# Side-chain substitutions in a minibinder against a c-type cytochrome

The binder covered a largely helical surface of a c-type cytochrome from a Carboxylicivirga species, where exposed nonpolar side chains lay among lysines, an arginine and several acidic residues. All structures and binding outcomes described here were predicted by computer, and none was measured.

Target sequence (possibly one domain of the protein): MLMLSIVLMSFTQEKKPWDIPAKYKAMTNPQSADDADMIKIGKMNYSRHCKSCHGNIGQGNGPKARSIDADLGDFTTAEFQAQKDGVIYYQSFIGRDEMPNFEKKIPDDEDRWAIVTYMRTLKK

Starting binder, 93 residues: MSAREEYLEDVDLINEKLDEFEDKLTGPGVTAEDAADYLEEFMLELAGTRMSPRDQFDYAVSVLSEDSPELAEEFEEKVRASDNPLFQQIFSQ

A model of the two together, with the target as the first chain:
Amino acid sequence: MLMLSIVLMSFTQEKKPWDIPAKYKAMTNPQSADDADMIKIGKMNYSRHCKSCHGNIGQGNGPKARSIDADLGDFTTAEFQAQKDGVIYYQSFIGRDEMPNFEKKIPDDEDRWAIVTYMRTLKK
Amino acid sequence: MSAREEYLEDVDLINEKLDEFEDKLTGPGVTAEDAADYLEEFMLELAGTRMSPRDQFDYAVSVLSEDSPELAEEFEEKVRASDNPLFQQIFSQ
């Protein structure tokens, strides 16, 4: 099996930009960034659902990260934190390819937004 | 007490216990058998909360893996092979 085209297709798929529907890009987090209750809820739900891939403080170094052929990002960076709320929401809960959809596991929208609120506290 | 206040108390309890659980899992000389014993203890303490047995197992694997992927793998094998009825809940739906 010496198909050069198969290898090239793998490389192009690995680094494609996110294709995020406009309705998600327009979304804003309804929670205040300093809402202590939402930060606590977000921390608990991050521990339950996100930590295994994204790591203790969101650096993309969790134990399951090695089995994922995708850039998990680093939530502590200014580059990640500059993204709009709806972009983070879509990437986290809708996903694509190797980033699974979390809508069934986290059915409550308040819990999903609380995770985003918590993720904003991870910036350096 | 309102449903929201109950949820926030549950959240506070879970966050506190997870911090204690992490401290135990990362202690010096912790073996896979020690970690499985700690998991059982925390499953009993967190029974009836929003943190399911599977969530607690995945959390422990996550914590152990940061320092020793080999320990985390050993822990996972012990829990899967165990006759403990509590651990059987982890892998059922």

Binder helix 1 lay across target Lys40, Ile41 and Met44, a binder loop approached Arg48, and helix 3 met Arg48, Lys51 and Pro63. Each mutant was built on and compared with the best design so far, called the reference. All substitutions were in the binder.

## The helix 1 face and position 62

Tyr7Val gave what was likely a poorer binder than the reference. The tyrosine had rested against target Ile41 and Met44 and hydrogen-bonded to Asp111, whereas valine made no lasting contact, presumably being too short. Binder Arg4 also switched its salt bridge from target Glu110 to Asp37.

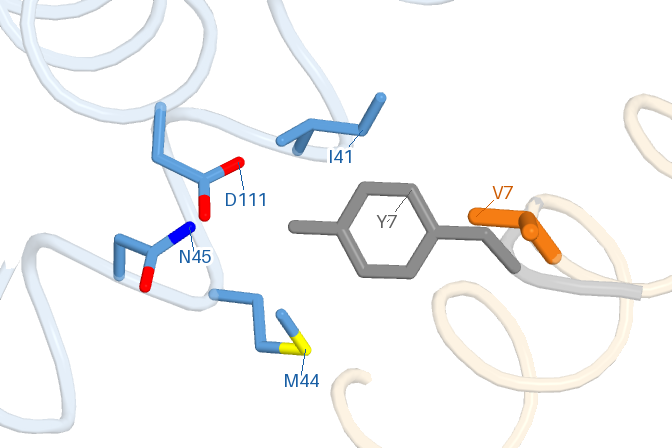
Tyr7Val is shown near target Ile41, Met44, Asn45 and Asp111, with the old side chain gray, the new one orange and target residues blue. Here and below, any dashes link polar atoms that lie close in one sampled model; the text goes by what most predictions agree on, which may be fewer bonds.

Following Glu22Tyr and Ser62Gln, the binder was predicted to bind far less tightly. Glu22 had only grazed target Asn56, while Ser62 had sat against Lys51 and Pro63. The mutant could not be placed reliably on the target, so crowding by either larger side chain remained conjecture.

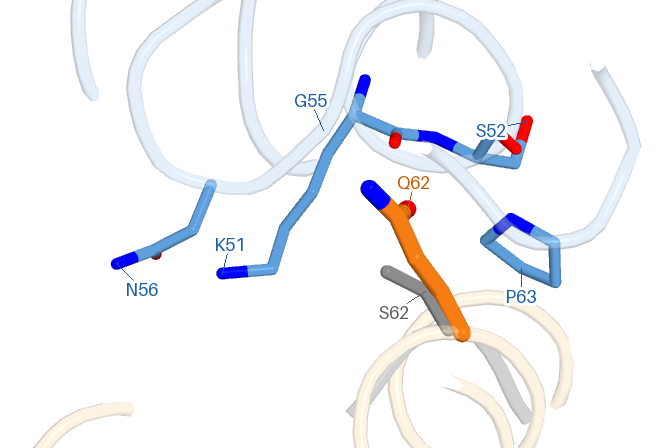
Ser62Gln, overlaid on the reference pose, is shown with target Lys51, Ser52, Asn56 and Pro63.

Leu8Asn, Glu22Ser and Ser62Phe together appeared in the model to compromise binding severely, again with no dependable placement. Asparagine replaced a leucine that had lain against target Asp37 and Ile41, and phenylalanine may have been too bulky beside Lys51 and Pro63. The individual effects could not be separated.

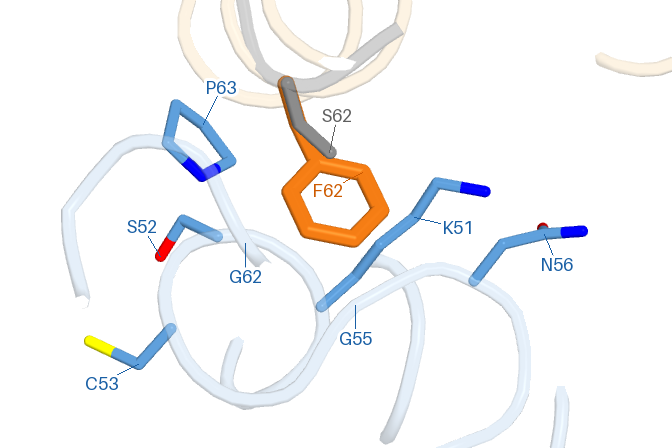
Ser62Phe, overlaid on the reference pose, is shown with target Lys51, Ser52, Asn56 and Pro63.

## Around target Arg48 and Asn56

For Asp55Glu, the computed result was a gain over the reference. Both acids lay against target Arg48 and formed a salt bridge with it, so the contacts alone did not explain the gain. The extra methylene may have let the carboxylate meet the arginine with less strain. This mutant became the reference.

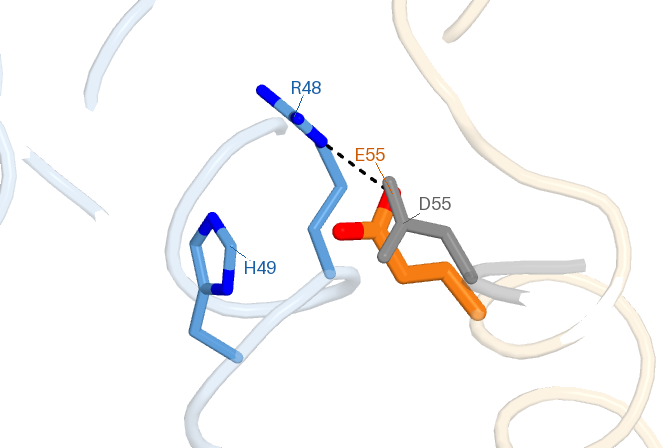
Asp55Glu is shown with target Arg48 and His49.

The mutant combining Glu55Asn, Ser62Ala and Glu76Arg was expected to lose much of its affinity. Asn55 hydrogen-bonded to target Arg48 but, being neutral, could not keep the salt bridge. Ala62 retained the serine's contacts, and position 76 in helix 4 stayed clear of the target. The lost charge pair was a plausible cause, though it was not tested alone.

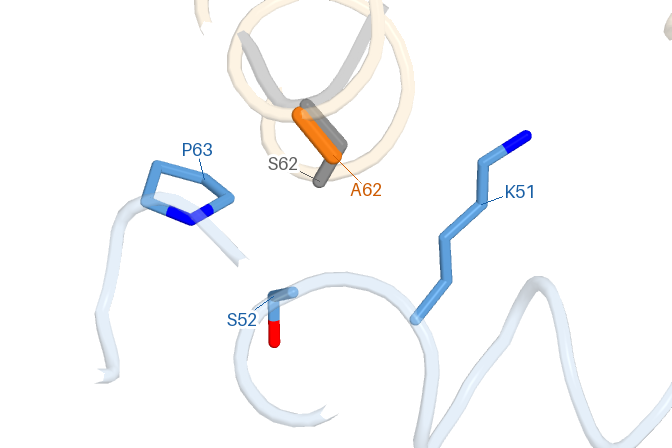
Ser62Ala is shown with target Lys51, Ser52 and Pro63.

Arg54Glu with Glu55Arg likely made a poorer binder than the reference. The first substitution removed a positive charge from beside target Lys64 but formed no new contact. The second gave up the salt bridge to Arg48 and brought a positive charge near target Lys105. A hydrogen bond from Arg55 to the Arg48 backbone apparently did not compensate.

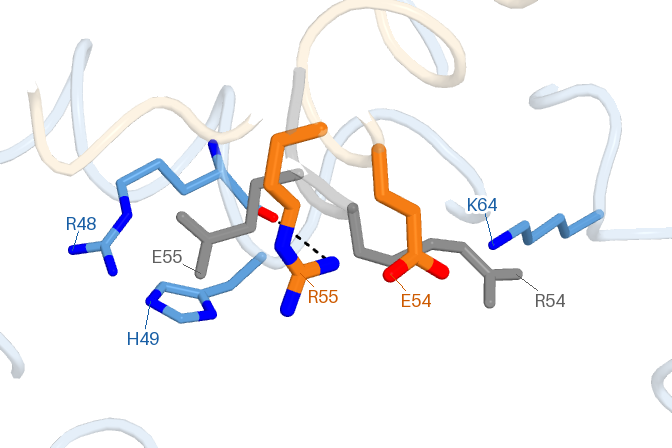
Arg54Glu and Glu55Arg are shown with target Arg48, His49 and Lys64.

Following Arg50Phe, binding was predicted to be much weaker. This loop arginine had lain against target Met44 and Arg48, with a backbone hydrogen bond to the latter. The mutant had no trustworthy modelled position on the target. A rigid ring may have been unable to follow the path of the long, flexible arginine.

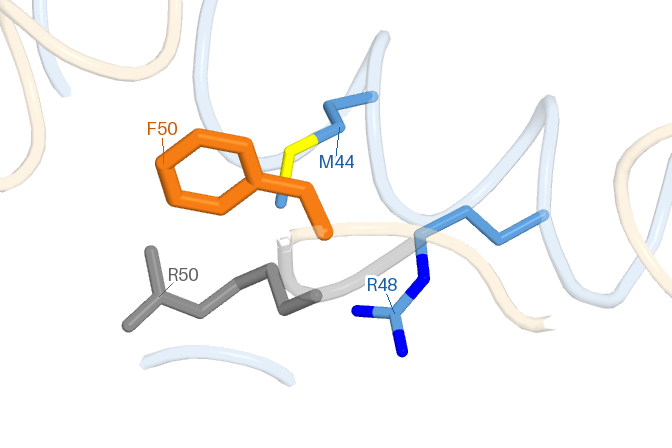
Arg50Phe, overlaid on the reference pose, is shown with target Met44 and Arg48.

Glu66Arg appeared in the calculation to compromise binding heavily. The glutamate had rested against target Asn56 and hydrogen-bonded to its backbone, whereas arginine only brushed it. Reversing the charge may also have been unfavorable on this lysine-rich surface.

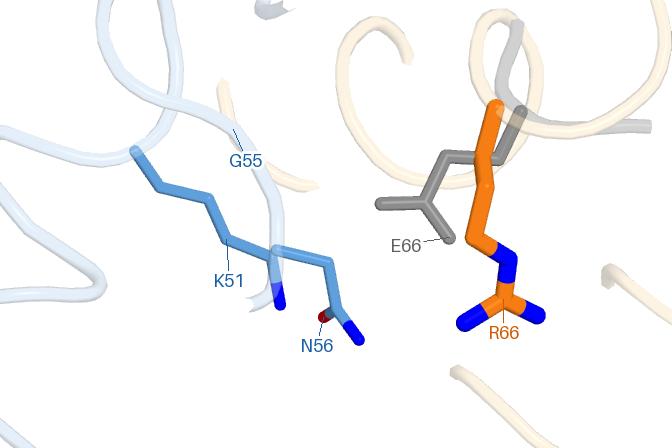
Glu66Arg is shown with target Lys51, Gly55 and Asn56.

## Helix 3, the middle of helix 1 and outlying positions

For Tyr59Phe with Ser62Ala, the predicted result was a gain over the reference. Phe59 still lay against target Ser47 and Lys51, and Ala62 against Lys51 and Pro63. Each substitution removed a hydroxyl, which may have lowered the cost of burying these side chains, but neither could be credited alone. Both were carried forward.

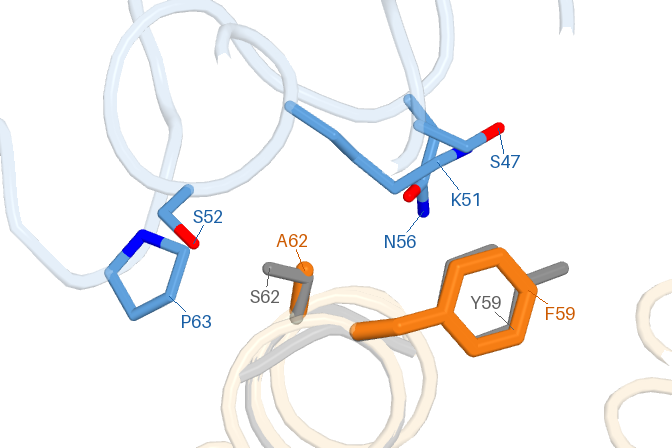
Tyr59Phe and Ser62Ala are shown with target Ser47, Lys51 and Pro63.

The mutant carrying Ala47Glu, Ala62Ser and Val63Thr was expected to lose affinity. Position 47, in a binder loop, did not engage the target, and Ser62 kept the alanine's contacts. Val63 had only skimmed target Asn56, while Thr63 gained a hydrogen bond to Lys51. The contacts did not account for the loss, although it fitted a preference for alanine at position 62.

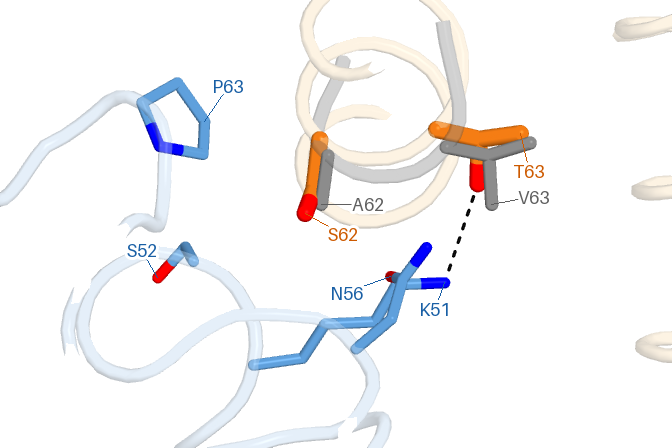
Ala62Ser and Val63Thr are shown with target Lys51, Ser52, Asn56 and Pro63.

Asn15Leu, Phe42Val and Val63Thr together likely made a better binder than the reference. Asn15 had touched target Met44 and hydrogen-bonded to the Lys40 backbone. Leucine instead lay against Lys40, Lys43 and Met44, plausibly suiting the methionine and the nonpolar stems of the lysines. Thr63 again hydrogen-bonded to target Lys51, and binder Glu22 gained a salt bridge to that lysine. Position 42 in helix 2 made no target contact. All three substitutions entered the reference, with their separate contributions unknown.

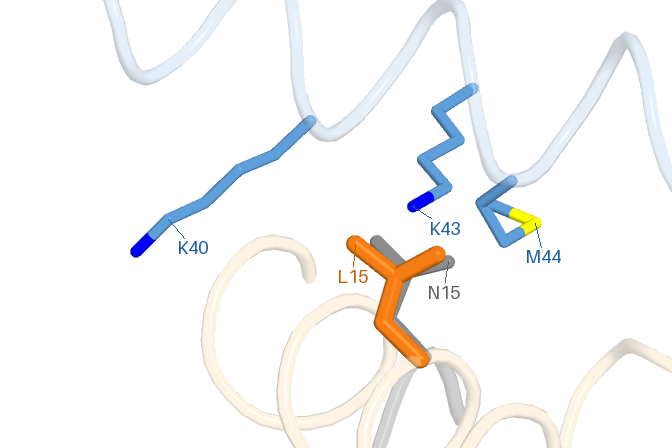
Asn15Leu is shown with target Lys40, Lys43 and Met44.

Following Ile90Val, the binder was predicted to bind about as tightly as the reference. Neither side chain at this helix 5 position engaged the target. The salt bridge from binder Glu22 to target Lys51 disappeared, suggesting that it contributed little. The substitution was not kept.

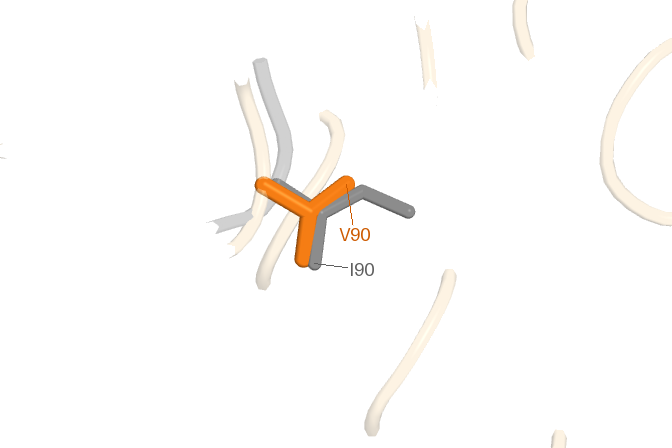
Ile90Val is shown, with no target residue near enough to draw.

Ala3Lys, Glu9Arg and Phe57Tyr together appeared neutral in the model. None of these positions, in helices 1 and 3, held a contact with the target before or after, which probably explained why the added positive charge was tolerated. The reference was unchanged.

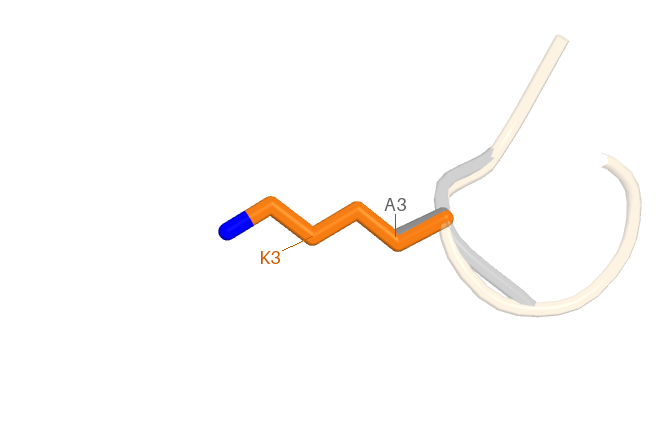
Ala3Lys is shown, with no target residue in range.

## The Ile41–Met44 patch and the neighboring helical contacts

For Val11Ala, the computed result was a large loss relative to the reference. Valine had fitted against target Lys40, Ile41 and Met44, and alanine no longer reached Ile41. Small contact gains by binder Tyr7, Asp12 and Glu22 apparently could not offset a gap in this nonpolar patch.

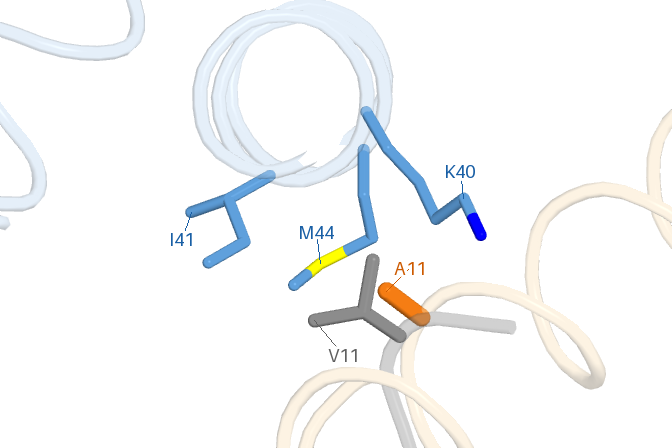
Val11Ala is shown with target Lys40, Ile41 and Met44.

The mutant with Val11Thr and Ser65Gln was expected to lose affinity. Threonine kept the valine's contacts, and Gln65 stayed against target Pro63 while adding a hydrogen bond to target Arg66. The salt bridge from binder Glu22 was lost. Placing a hydroxyl in the nonpolar patch may have been costly, which would mean that position 11 needed nonpolar character as well as size.

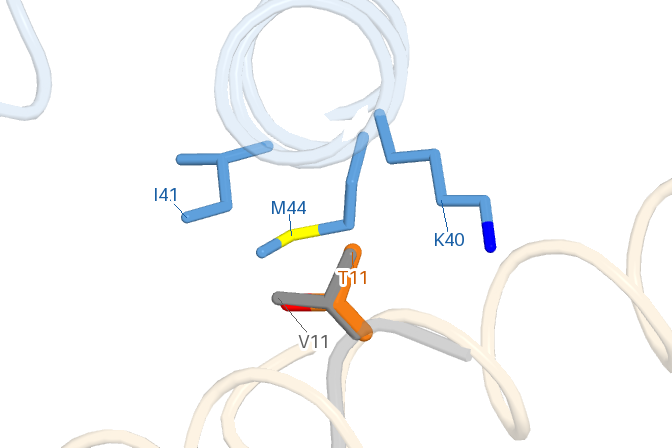
Val11Thr is shown with target Lys40, Ile41 and Met44.

Tyr7Trp with Phe59Leu likely made a much poorer binder than the reference. Tryptophan kept target Ile41 but lost Met44 and the tyrosine's hydrogen bonds to Asn45 and Asp111. Leu59 kept Lys51 but lost Ser47. Binder Arg4, Val61 and Ala62 also shed contacts, suggesting a poorer fit along both helices.

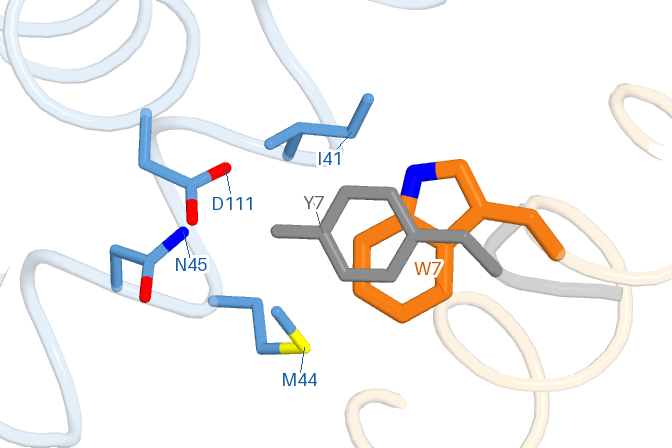
Tyr7Trp is shown with target Ile41, Met44, Asn45 and Asp111.

Following Tyr7Gln and Glu66Ala, the binder was predicted to bind far less tightly. Glutamine still hydrogen-bonded to target Asp111 but lost Ile41, Met44 and Asn45, so a polar tip without the ring seemed insufficient. Glu66 had only marginal contact with target Asn56 and Asn61 in this reference, though removing its charge may also have contributed.

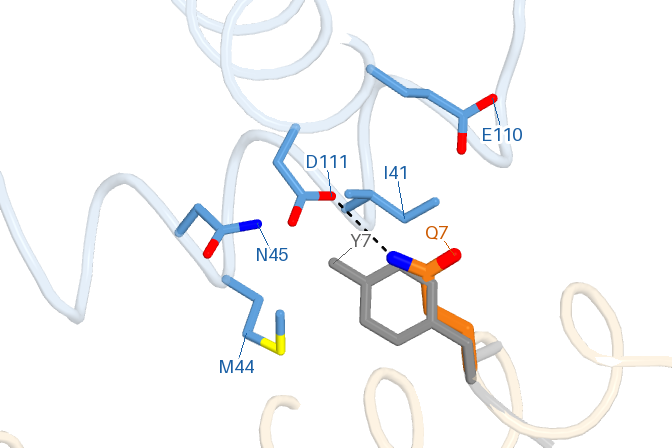
Tyr7Gln is shown with target Ile41, Met44, Asn45 and Asp111.

Leu18Val, Asp58Glu and Val61Glu together appeared in the prediction to compromise binding strongly. Val18 lost the leucine's faint contact with target Ser47, Glu58 preserved the salt bridge to Lys64, and Glu61 remained against Pro63. These small contact changes explained little. A charge against the proline ring or a smaller side chain at position 18 could have been responsible.

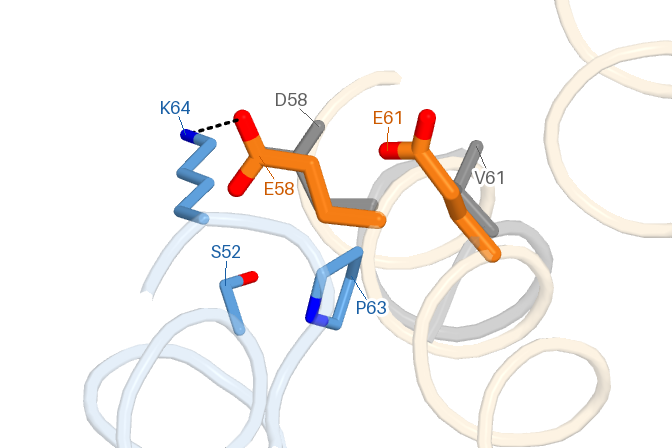
Asp58Glu and Val61Glu are shown with target Ser52, Pro63 and Lys64.

For Leu18Ser alone, the modelled result was a large loss relative to the reference. The vanished light contact with target Ser47 seemed too minor to explain it. Leucine may instead have supported the packing of the binder's own helices, a role that serine, and perhaps valine, would fill poorly.

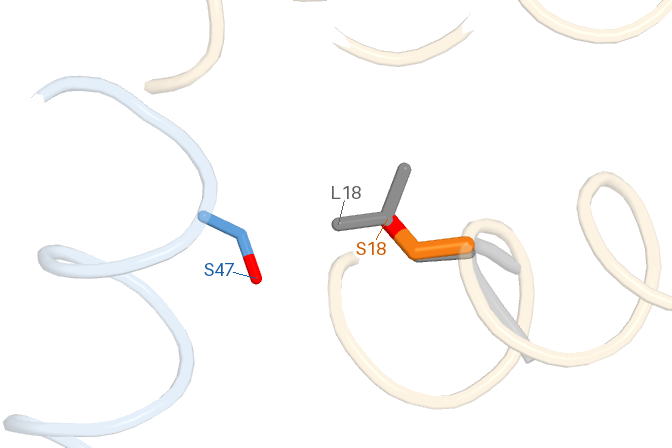
Leu18Ser is shown with target Ser47.

## The assembled interface

The best design carried Asn15Leu, Phe42Val, Asp55Glu, Tyr59Phe, Ser62Ala and Val63Thr. It was predicted to bind far better than the starting binder, and its interface was modelled with confidence.

Final binder: MSAREEYLEDVDLILEKLDEFEDKLTGPGVTAEDAADYLEEVMLELAGTRMSPREQFDFAVATLSEDSPELAEEFEEKVRASDNPLFQQIFSQ

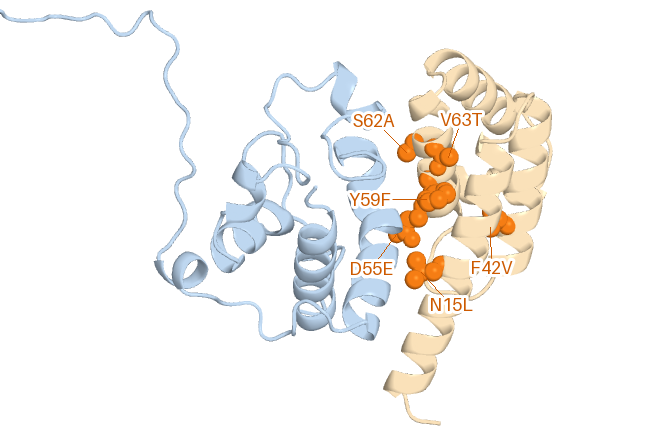
The final complex is shown with the target pale blue, the binder pale orange and the side chains that differ from the start as orange spheres.

Over target Lys40, Ile41 and Met44, the predictions favored a nonpolar face on helix 1. Binder Tyr7 supplied both a ring for packing and a hydroxyl for Asn45 and Asp111, and Val11 filled the center of the patch. Leu8 and Leu15 lay alongside, although neither was tested alone. Leu18 was also preferred despite its minimal target contact.

Around target Arg48, the predictions favored glutamate at binder position 55 and arginine at 50. Near Lys51 and Pro63, they favored Phe59 with a small Ala62 as a pair, while the value of Thr63 remained unresolved. Binder Asp12 and Asp58 paired with target Lys40 and Lys64, and Glu66 was preferred to arginine beside Asn56.

The predictions argued against shrinking the side chains at positions 7, 11 or 18, placing a phenyl ring at 50, or reversing the charge at 66. On the weaker evidence of combined substitutions, they also disfavored tryptophan at 7, a polar residue at 11, loss of the acid at 55 and bulky residues at 62.